# Designing a minibinder for the UPF0102 protein SAMN02745178_01131

The target is the UPF0102 protein SAMN02745178_01131 from Clostridia.

Target sequence: MTDVGRTGEAVAAKYYQQRGWLLLNHNYRTRLGELDLILYKENTLVFAEVKTRTGAMLDRPAAAVDARKQNRLILAAQQYLQHSPYRDAAIRFDVVEVTPAARGWQVHCIPGAFEC

Starting binder sequence: VSNVLEFPDADGRPVRYPRLASARQLRMVVRWTDAILARLAADPGADPEEVADVREYRRQLTA

Here is the predicted structure of the unmutated complex.
Amino acid sequence: MTDVGRTGEAVAAKYYQQRGWLLLNHNYRTRLGELDLILYKENTLVFAEVKTRTGAMLDRPAAAVDARKQNRLILAAQQYLQHSPYRDAAIRFDVVEVTPAARGWQVHCIPGAFEC
Amino acid sequence: VSNVLEFPDADGRPVRYPRLASARQLRMVVRWTDAILARLAADPGADPEEVADVREYRRQLTA
């Protein structure tokens, strides 16, 4: 993972934590998929995919999370739930775009970006 | 004892997962996995090893 990618994930994690979300885990990896951030608030688990865009990437349209990536995110979330005490929580998948701004970083959160 | 699944981690090491205690959660996870398998079957670019891994995981959910 690049220094830019690590920065974007840290920025995204802070975005959620400032809004009262508890960061349960980050960079959760399984054989079937990976999760960038795992967050909890008020009986809701959020699995967030962080997309950091800088430099030449800013000149291109933001890419959606493709179906193969969605599959991998869903499978990793399922495996997390098997070890989790949060068995009755609502489940939500977010996409978080992190881009440079005049003063630091801009975060664009897309809550519930896709459904299972 | 058959109250656990055994499935490899990202590095290929076996990991034991407790079976989901909730029938509701098990139905949800089975439904999600079956939907993913249907998408993989319709995807000519799907990685055969990924498909095999998801099929084995699916088999173990209800074994």

All structures and outcomes here are computed predictions, and none has been checked by experiment.

## Trial 1

What does P8L do in the binder's first strand?

Result: Predicted binding is greatly reduced. P8 rests against target R31, whereas the leucine variant has no reliable pose. Proline's rigid ring may hold the strand in shape for this contact.

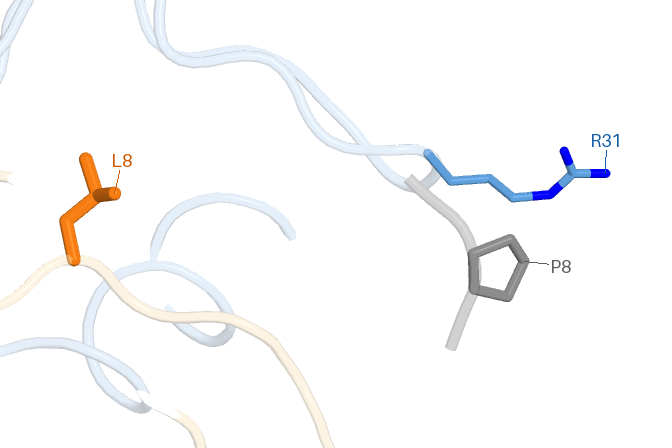
P8L near target R31, overlaid on the parent pose, with the old side chain gray, the new one orange and target residues blue. Throughout, dashed lines are the polar contacts of just the one model drawn; the discussion ignores those that don't recur across predictions.

## Trial 2

How does Y17N, in the second strand, fare?

Result: The variant is expected to be a much weaker binder. Y17 lies against target Q79, Q82 and H83 and hydrogen-bonds to Q79. With asparagine, probably too small to cover this patch, the binder cannot be placed confidently.

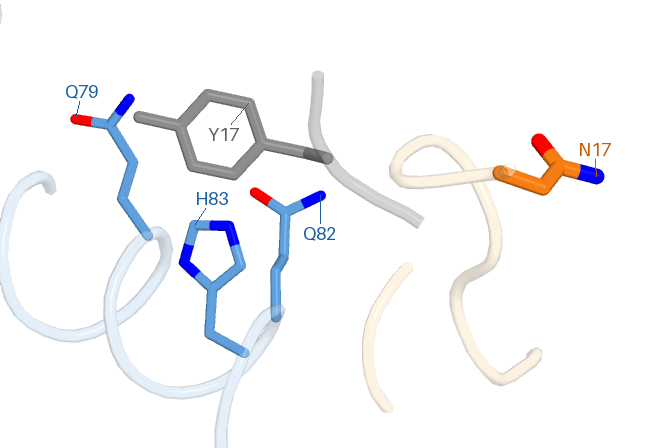
Y17N overlaid on the parent pose, with target Q79, Q82 and H83.

## Trial 3

What follows from V29Q in the first helix?

Result: Predicted binding is improved, and this becomes the parent sequence. Valine only touches target Q78. Glutamine keeps that contact and adds hydrogen bonds to Q82 and, through backbone, to Q78, suggesting that an amide suits this glutamine-rich surface. Binder Y57 also gains contact with Q78, while Y17 stops leaning on Q79.

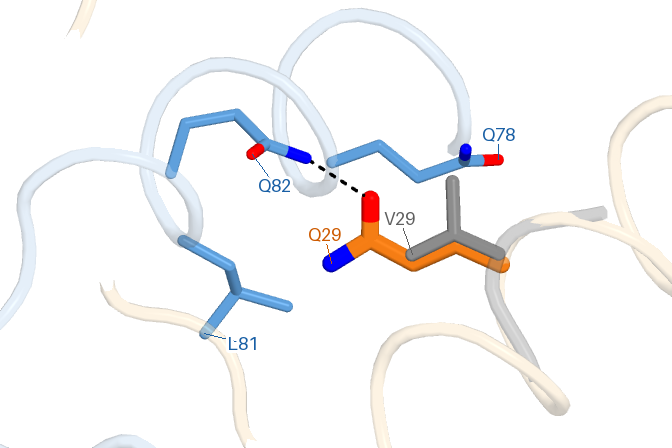
V29Q with target Q78, L81 and Q82.

## Trial 4

What is the effect of E50Y in the second helix?

Result: The change is expected to enhance affinity and joins the parent sequence. Glutamate only grazes target R72. Tyrosine lies against target L32 and R72 and hydrogen-bonds to the L32 backbone, so both ring and hydroxyl appear useful. Binder Y57 gains a hydrogen bond to Q78 as Q29 loses its backbone bond there.

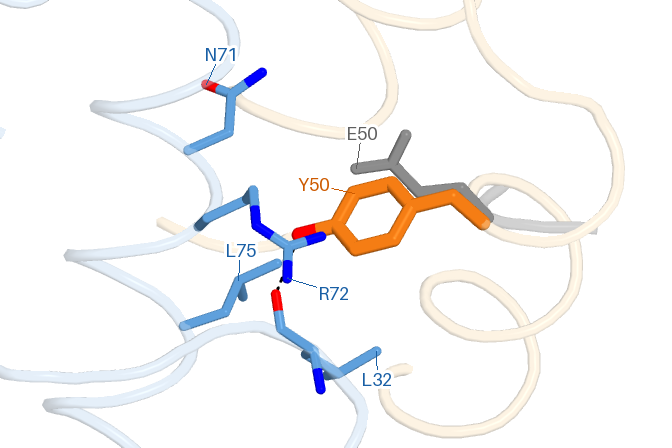
E50Y with target L32, N71, R72 and L75.

## Trial 5

What happens with R39D in the first helix?

Result: Predicted binding is essentially unchanged, so R39 stays. Arginine hydrogen-bonds to target N71, which the shorter aspartate hardly reaches. That bond seems to contribute little.

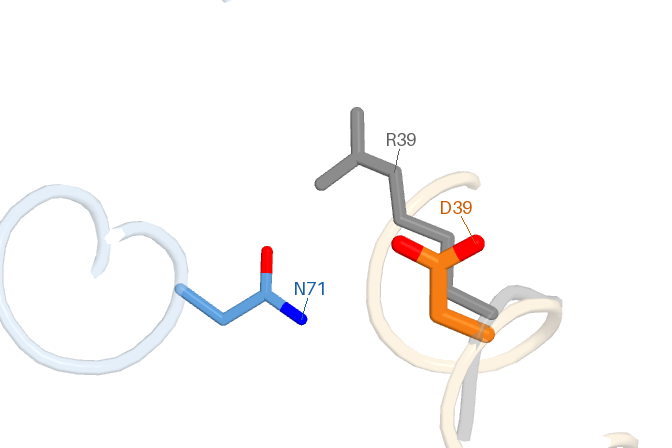
R39D with target N71.

## Trial 6

How does A35R, in the same helix, affect the design?

Result: Expected affinity stays about level, and the change is not kept. Alanine has no lasting target contact, while arginine hydrogen-bonds to the backbone of target C116. An extra bond to the chain's end may be too exposed to help.

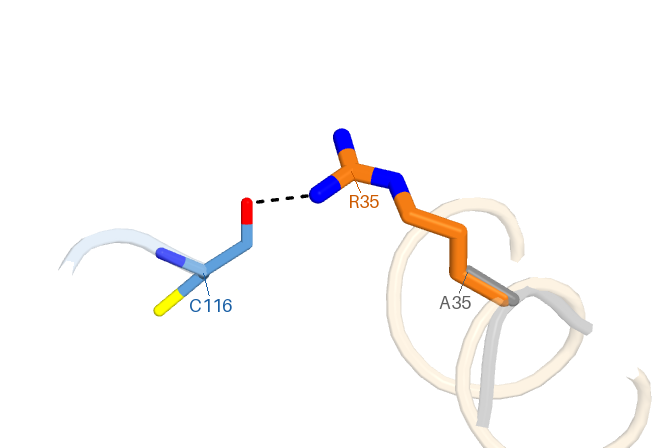
A35R with target C116.

## Trial 7

What do Y17L in the second strand, Q29L and W32L in the first helix, and A46D in a loop do together?

Result: They are expected to reduce affinity sharply. L17 still touches target H83, and D46 forms a salt bridge with target R68. However, L29 cannot make glutamine's hydrogen bond to Q82, and binder L32 only brushes Q78 and C116, where tryptophan covers these plus I74 and I91. Binder L20 also loses contacts. No single change can be blamed.

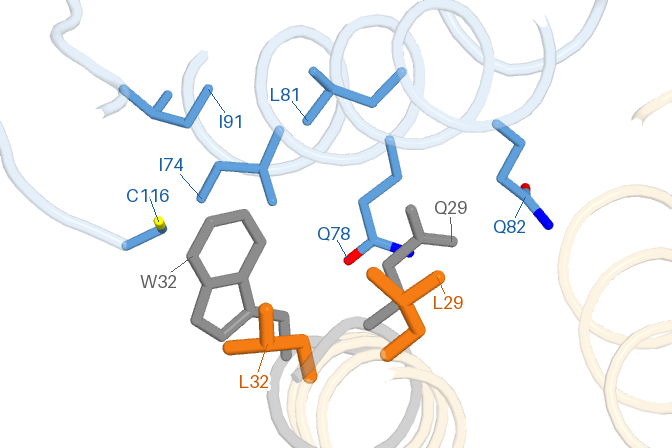
W32L and Q29L with target I74, Q78, Q82, I91 and C116.

## Trial 8

What about D9T in the first strand, L40M in the first helix, D43E in a loop and D53R in the second helix?

Result: Predicted binding drops steeply. Positions 9 and 40 have little contact either way. E43 loses the salt bridge to target R68, and R53 trades the one to target R31 for a bond to its backbone. Binder F7 and P8 lose their contacts too. Placing arginine beside R31 may be repulsive, but its effect is not isolated.

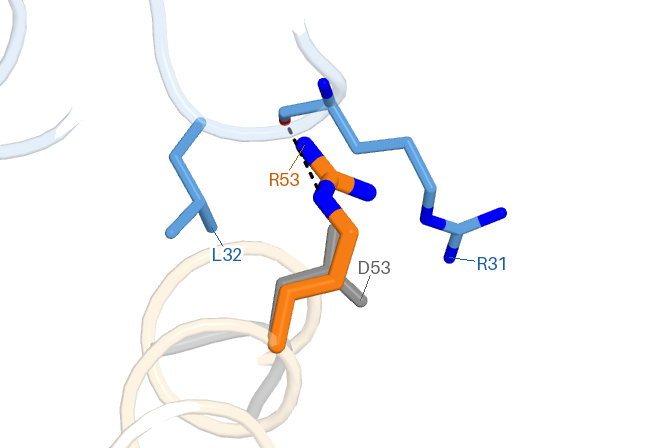
D53R with target R31 and L32.

## Trial 9

What does the loop change A10M bring?

Result: Predicted binding is about the same, and A10 remains. Alanine touches target R29 and T30, methionine only T30, while binder D9 gains a backbone hydrogen bond to target R31. These differences may cancel.

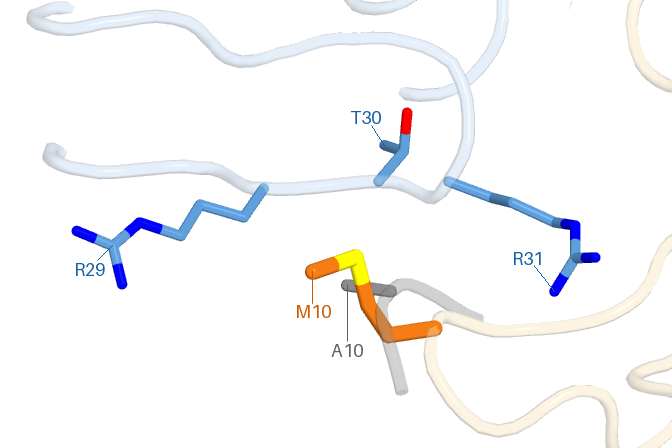
A10M with target R29, T30 and R31.

## Trial 10

How does the binder respond to F7H in the first strand, Q29Y and I36H in the first helix, and Y50K in the second?

Result: It is expected to be far weaker, and no dependable pose emerges. In the parent sequence, F7 and Y50 contact target L32, Q29 bonds to Q82, and I36 meets N71, I74 and L75. More polar residues may suit the leucine contacts poorly, though the four effects cannot be separated.

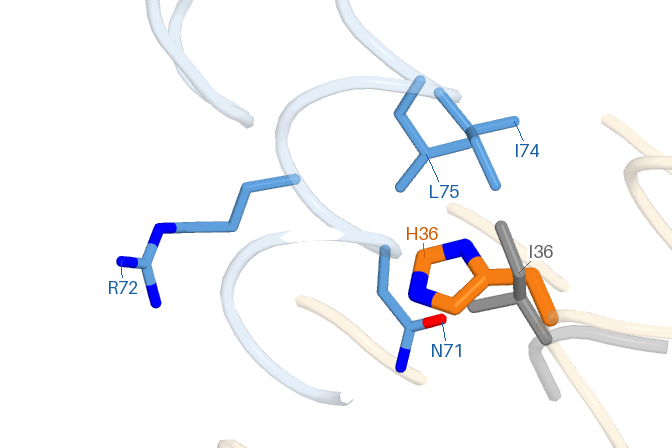
I36H with target N71, R72, I74 and L75.

## Trial 11

What does L61F do near the end of the second helix?

Result: It is expected to reduce affinity greatly. Both side chains only skim target Q78 and Q82, so the contacts do not explain the loss.

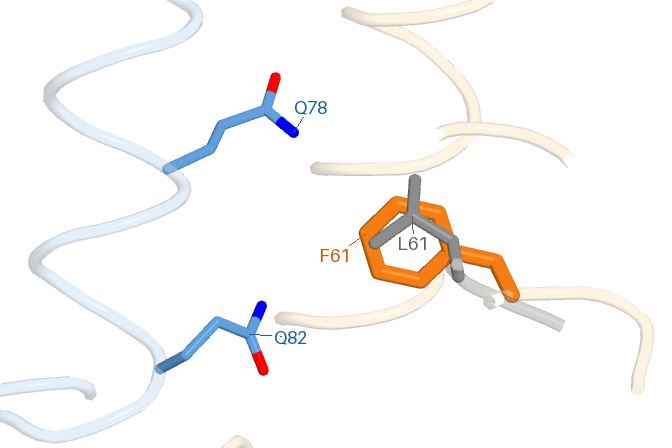
L61F with target Q78 and Q82.

## Trial 12

What comes of G12P in the second strand, L20Q and S22A in a loop, and R39E in the first helix?

Result: Predicted binding is much reduced, and the pose shifts. Q20 loses leucine's contacts with target Q82 and H83 and its backbone bond to R87. Positions 12 and 22 lose faint contacts, while E39 still bonds to target N71. Binder F7 and P8 come away from target R31. Any of the changes could contribute.

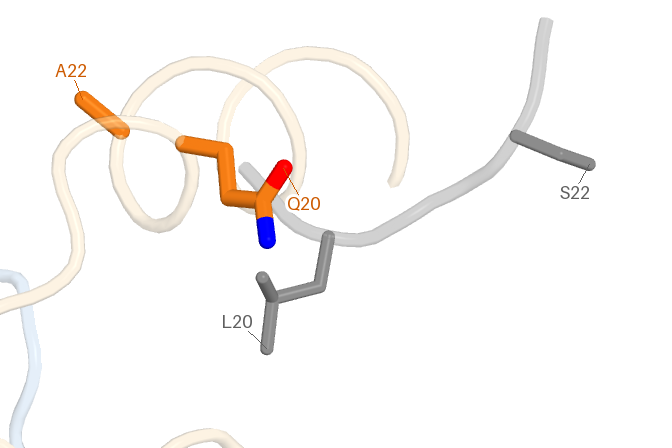
L20Q and S22A, with the old binder overlaid on the new pose and no target residue near enough to draw.

## Trial 13

What is the outcome of I36T in the first helix?

Result: A much weaker binder is expected. Isoleucine touches target N71, I74 and L75, and threonine loses I74. Binder Y57 also leaves L75, although Y57 and Q25 gain hydrogen bonds. A hydroxyl may be unwelcome beside this hydrophobic patch.

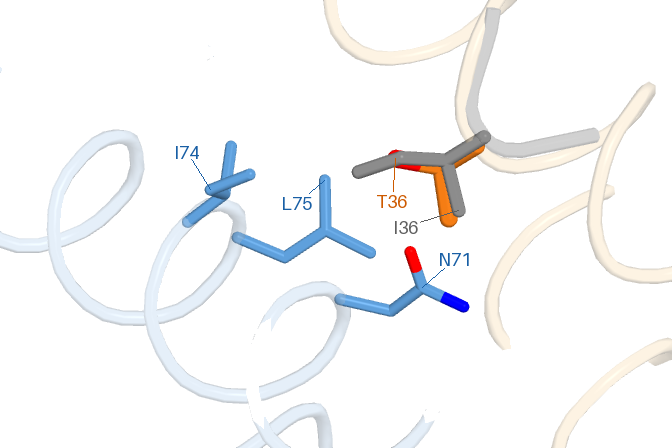
I36T with target N71, I74 and L75.

## Trial 14

How do P14I in the second strand, W32R and I36V in the first helix, and Q60A in the second helix perform together?

Result: Predicted binding is improved, and all four enter the parent sequence. Positions 14 and 60 make no lasting target contact. Binder R32 keeps only C116 of tryptophan's partners, and V36 loses target I74. Meanwhile, binder Q25, Q29 and Y57 gain hydrogen bonds to target D88, Q78 and Q82, respectively.

No one change earns the credit. Valine touches the same residues as threonine in trial 13, so either its nonpolar character matters or the other changes compensate.

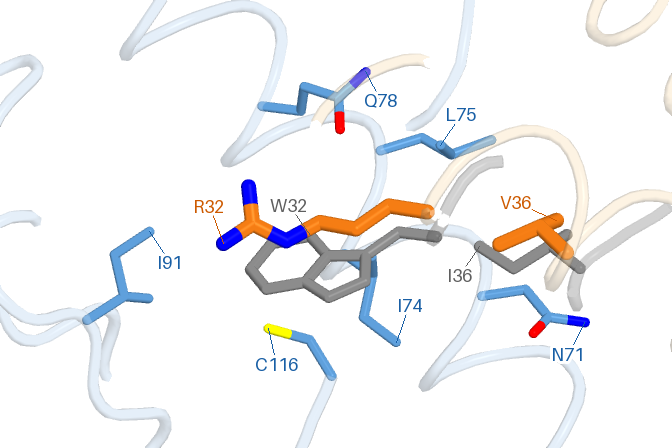
W32R and I36V with target N71, I74, L75, Q78, I91 and C116.

## Trial 15

What happens when Q29V restores the starting residue in the first helix?

Result: The reversal is expected to reduce affinity. Valine touches target Q78 but loses the hydrogen bonds to Q78 and Q82. Binder A10 and L20 also lose contacts, while Y17 regains Q79. As in trial 3, the amide appears valuable.

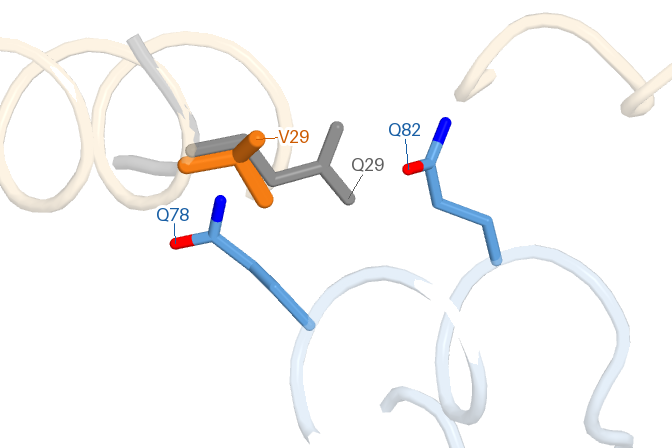
Q29V with target Q78 and Q82.

## Trial 16

What does Y57N do in the second helix?

Result: Predicted binding is greatly reduced, and the binder sits differently. Tyrosine spans target L32, Q79 and Q82 and hydrogen-bonds to Q78 and Q82. Asparagine keeps only the L32 contact and the Q78 bond, probably lacking the size to bridge the site.

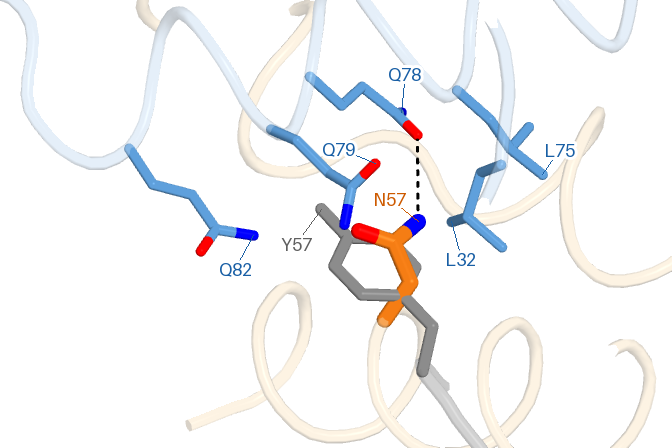
Y57N with target L32, L75, Q78, Q79 and Q82.

## Trial 17

How does D53N, in that same helix, compare?

Result: The variant is expected to be a weaker binder. Asparagine still touches target R31, but a neutral hydrogen bond replaces the salt bridge. Because the two side chains are so similar in shape, the negative charge probably matters.

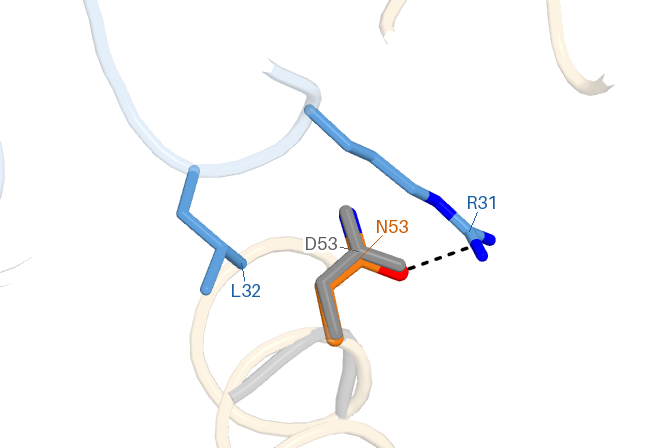
D53N with target R31 and L32.

## Trial 18

What follows from F7V in the first strand?

Result: Expected affinity falls sharply. Phenylalanine lies against target R31 and L32, while valine holds neither, suggesting that the ring's reach is needed. New contacts from binder R32 and T33 do not compensate, and binder Q25 loses its bond to target D88.

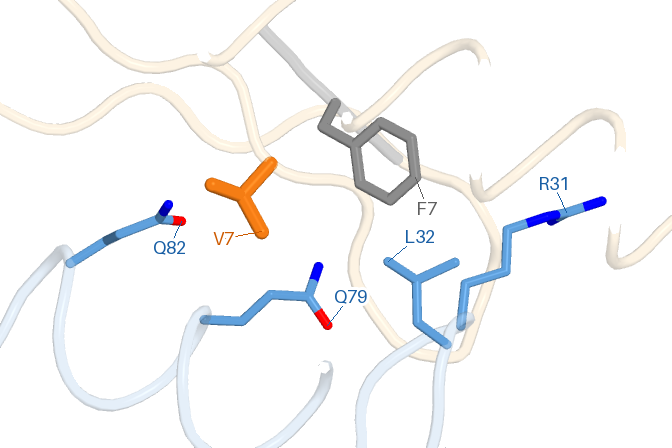
F7V with target R31, L32, Q79 and Q82.

## Trial 19

What is the effect of Y57V in the second helix?

Result: Predicted binding is much reduced, with no trustworthy pose. Valine has neither tyrosine's reach from target L32 to Q82 nor its hydroxyl. With trial 16, this suggests that a small residue falls short here, polar or not.

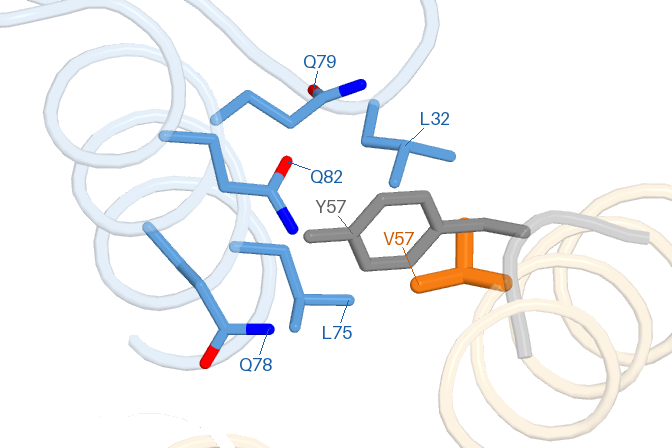
Y57V overlaid on the parent pose, with target L32, L75, Q78, Q79 and Q82.

## What does this target want from a binder?

The best design comes from trial 14 and carries P14I, V29Q, W32R, I36V, E50Y and Q60A. It is expected to be a much stronger binder than the start, and its interface is modelled with confidence.

Final binder sequence: VSNVLEFPDADGRIVRYPRLASARQLRMQVRRTDAVLARLAADPGADPEYVADVREYRRALTA

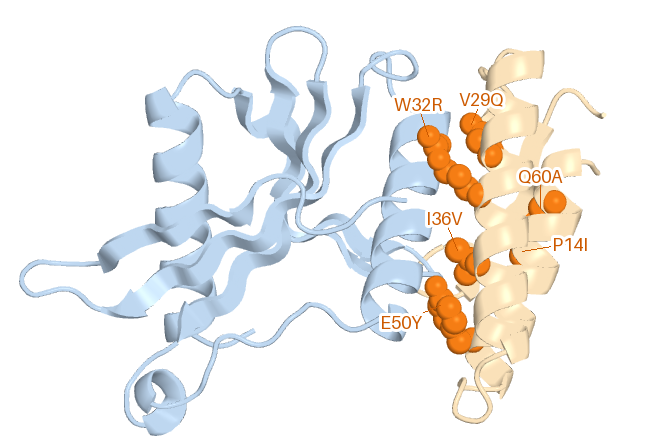
The final complex, with the target pale blue, the binder pale orange and side chains that differ from the start as orange spheres.

Around target R31 and L32, the predictions favor the binder's aromatic F7 and Y50, rigid P8 and negatively charged D53. Along the target helix bearing Q78, Q79, Q82 and H83, they favor the amide of binder Q29 and large tyrosines at 17 and 57. Beside target L75, binder position 36 appears to prefer nonpolar isoleucine or valine. Binder L20 and D43 meet target R87 and R68, but their individual value is untested. Positions 10, 35 and 39 tolerate the single changes tried.

The predictions argue against shrinking F7, Y17 or Y57, removing the charge of D53, and placing leucine at 8, valine at 29, threonine at 36 or phenylalanine at 61.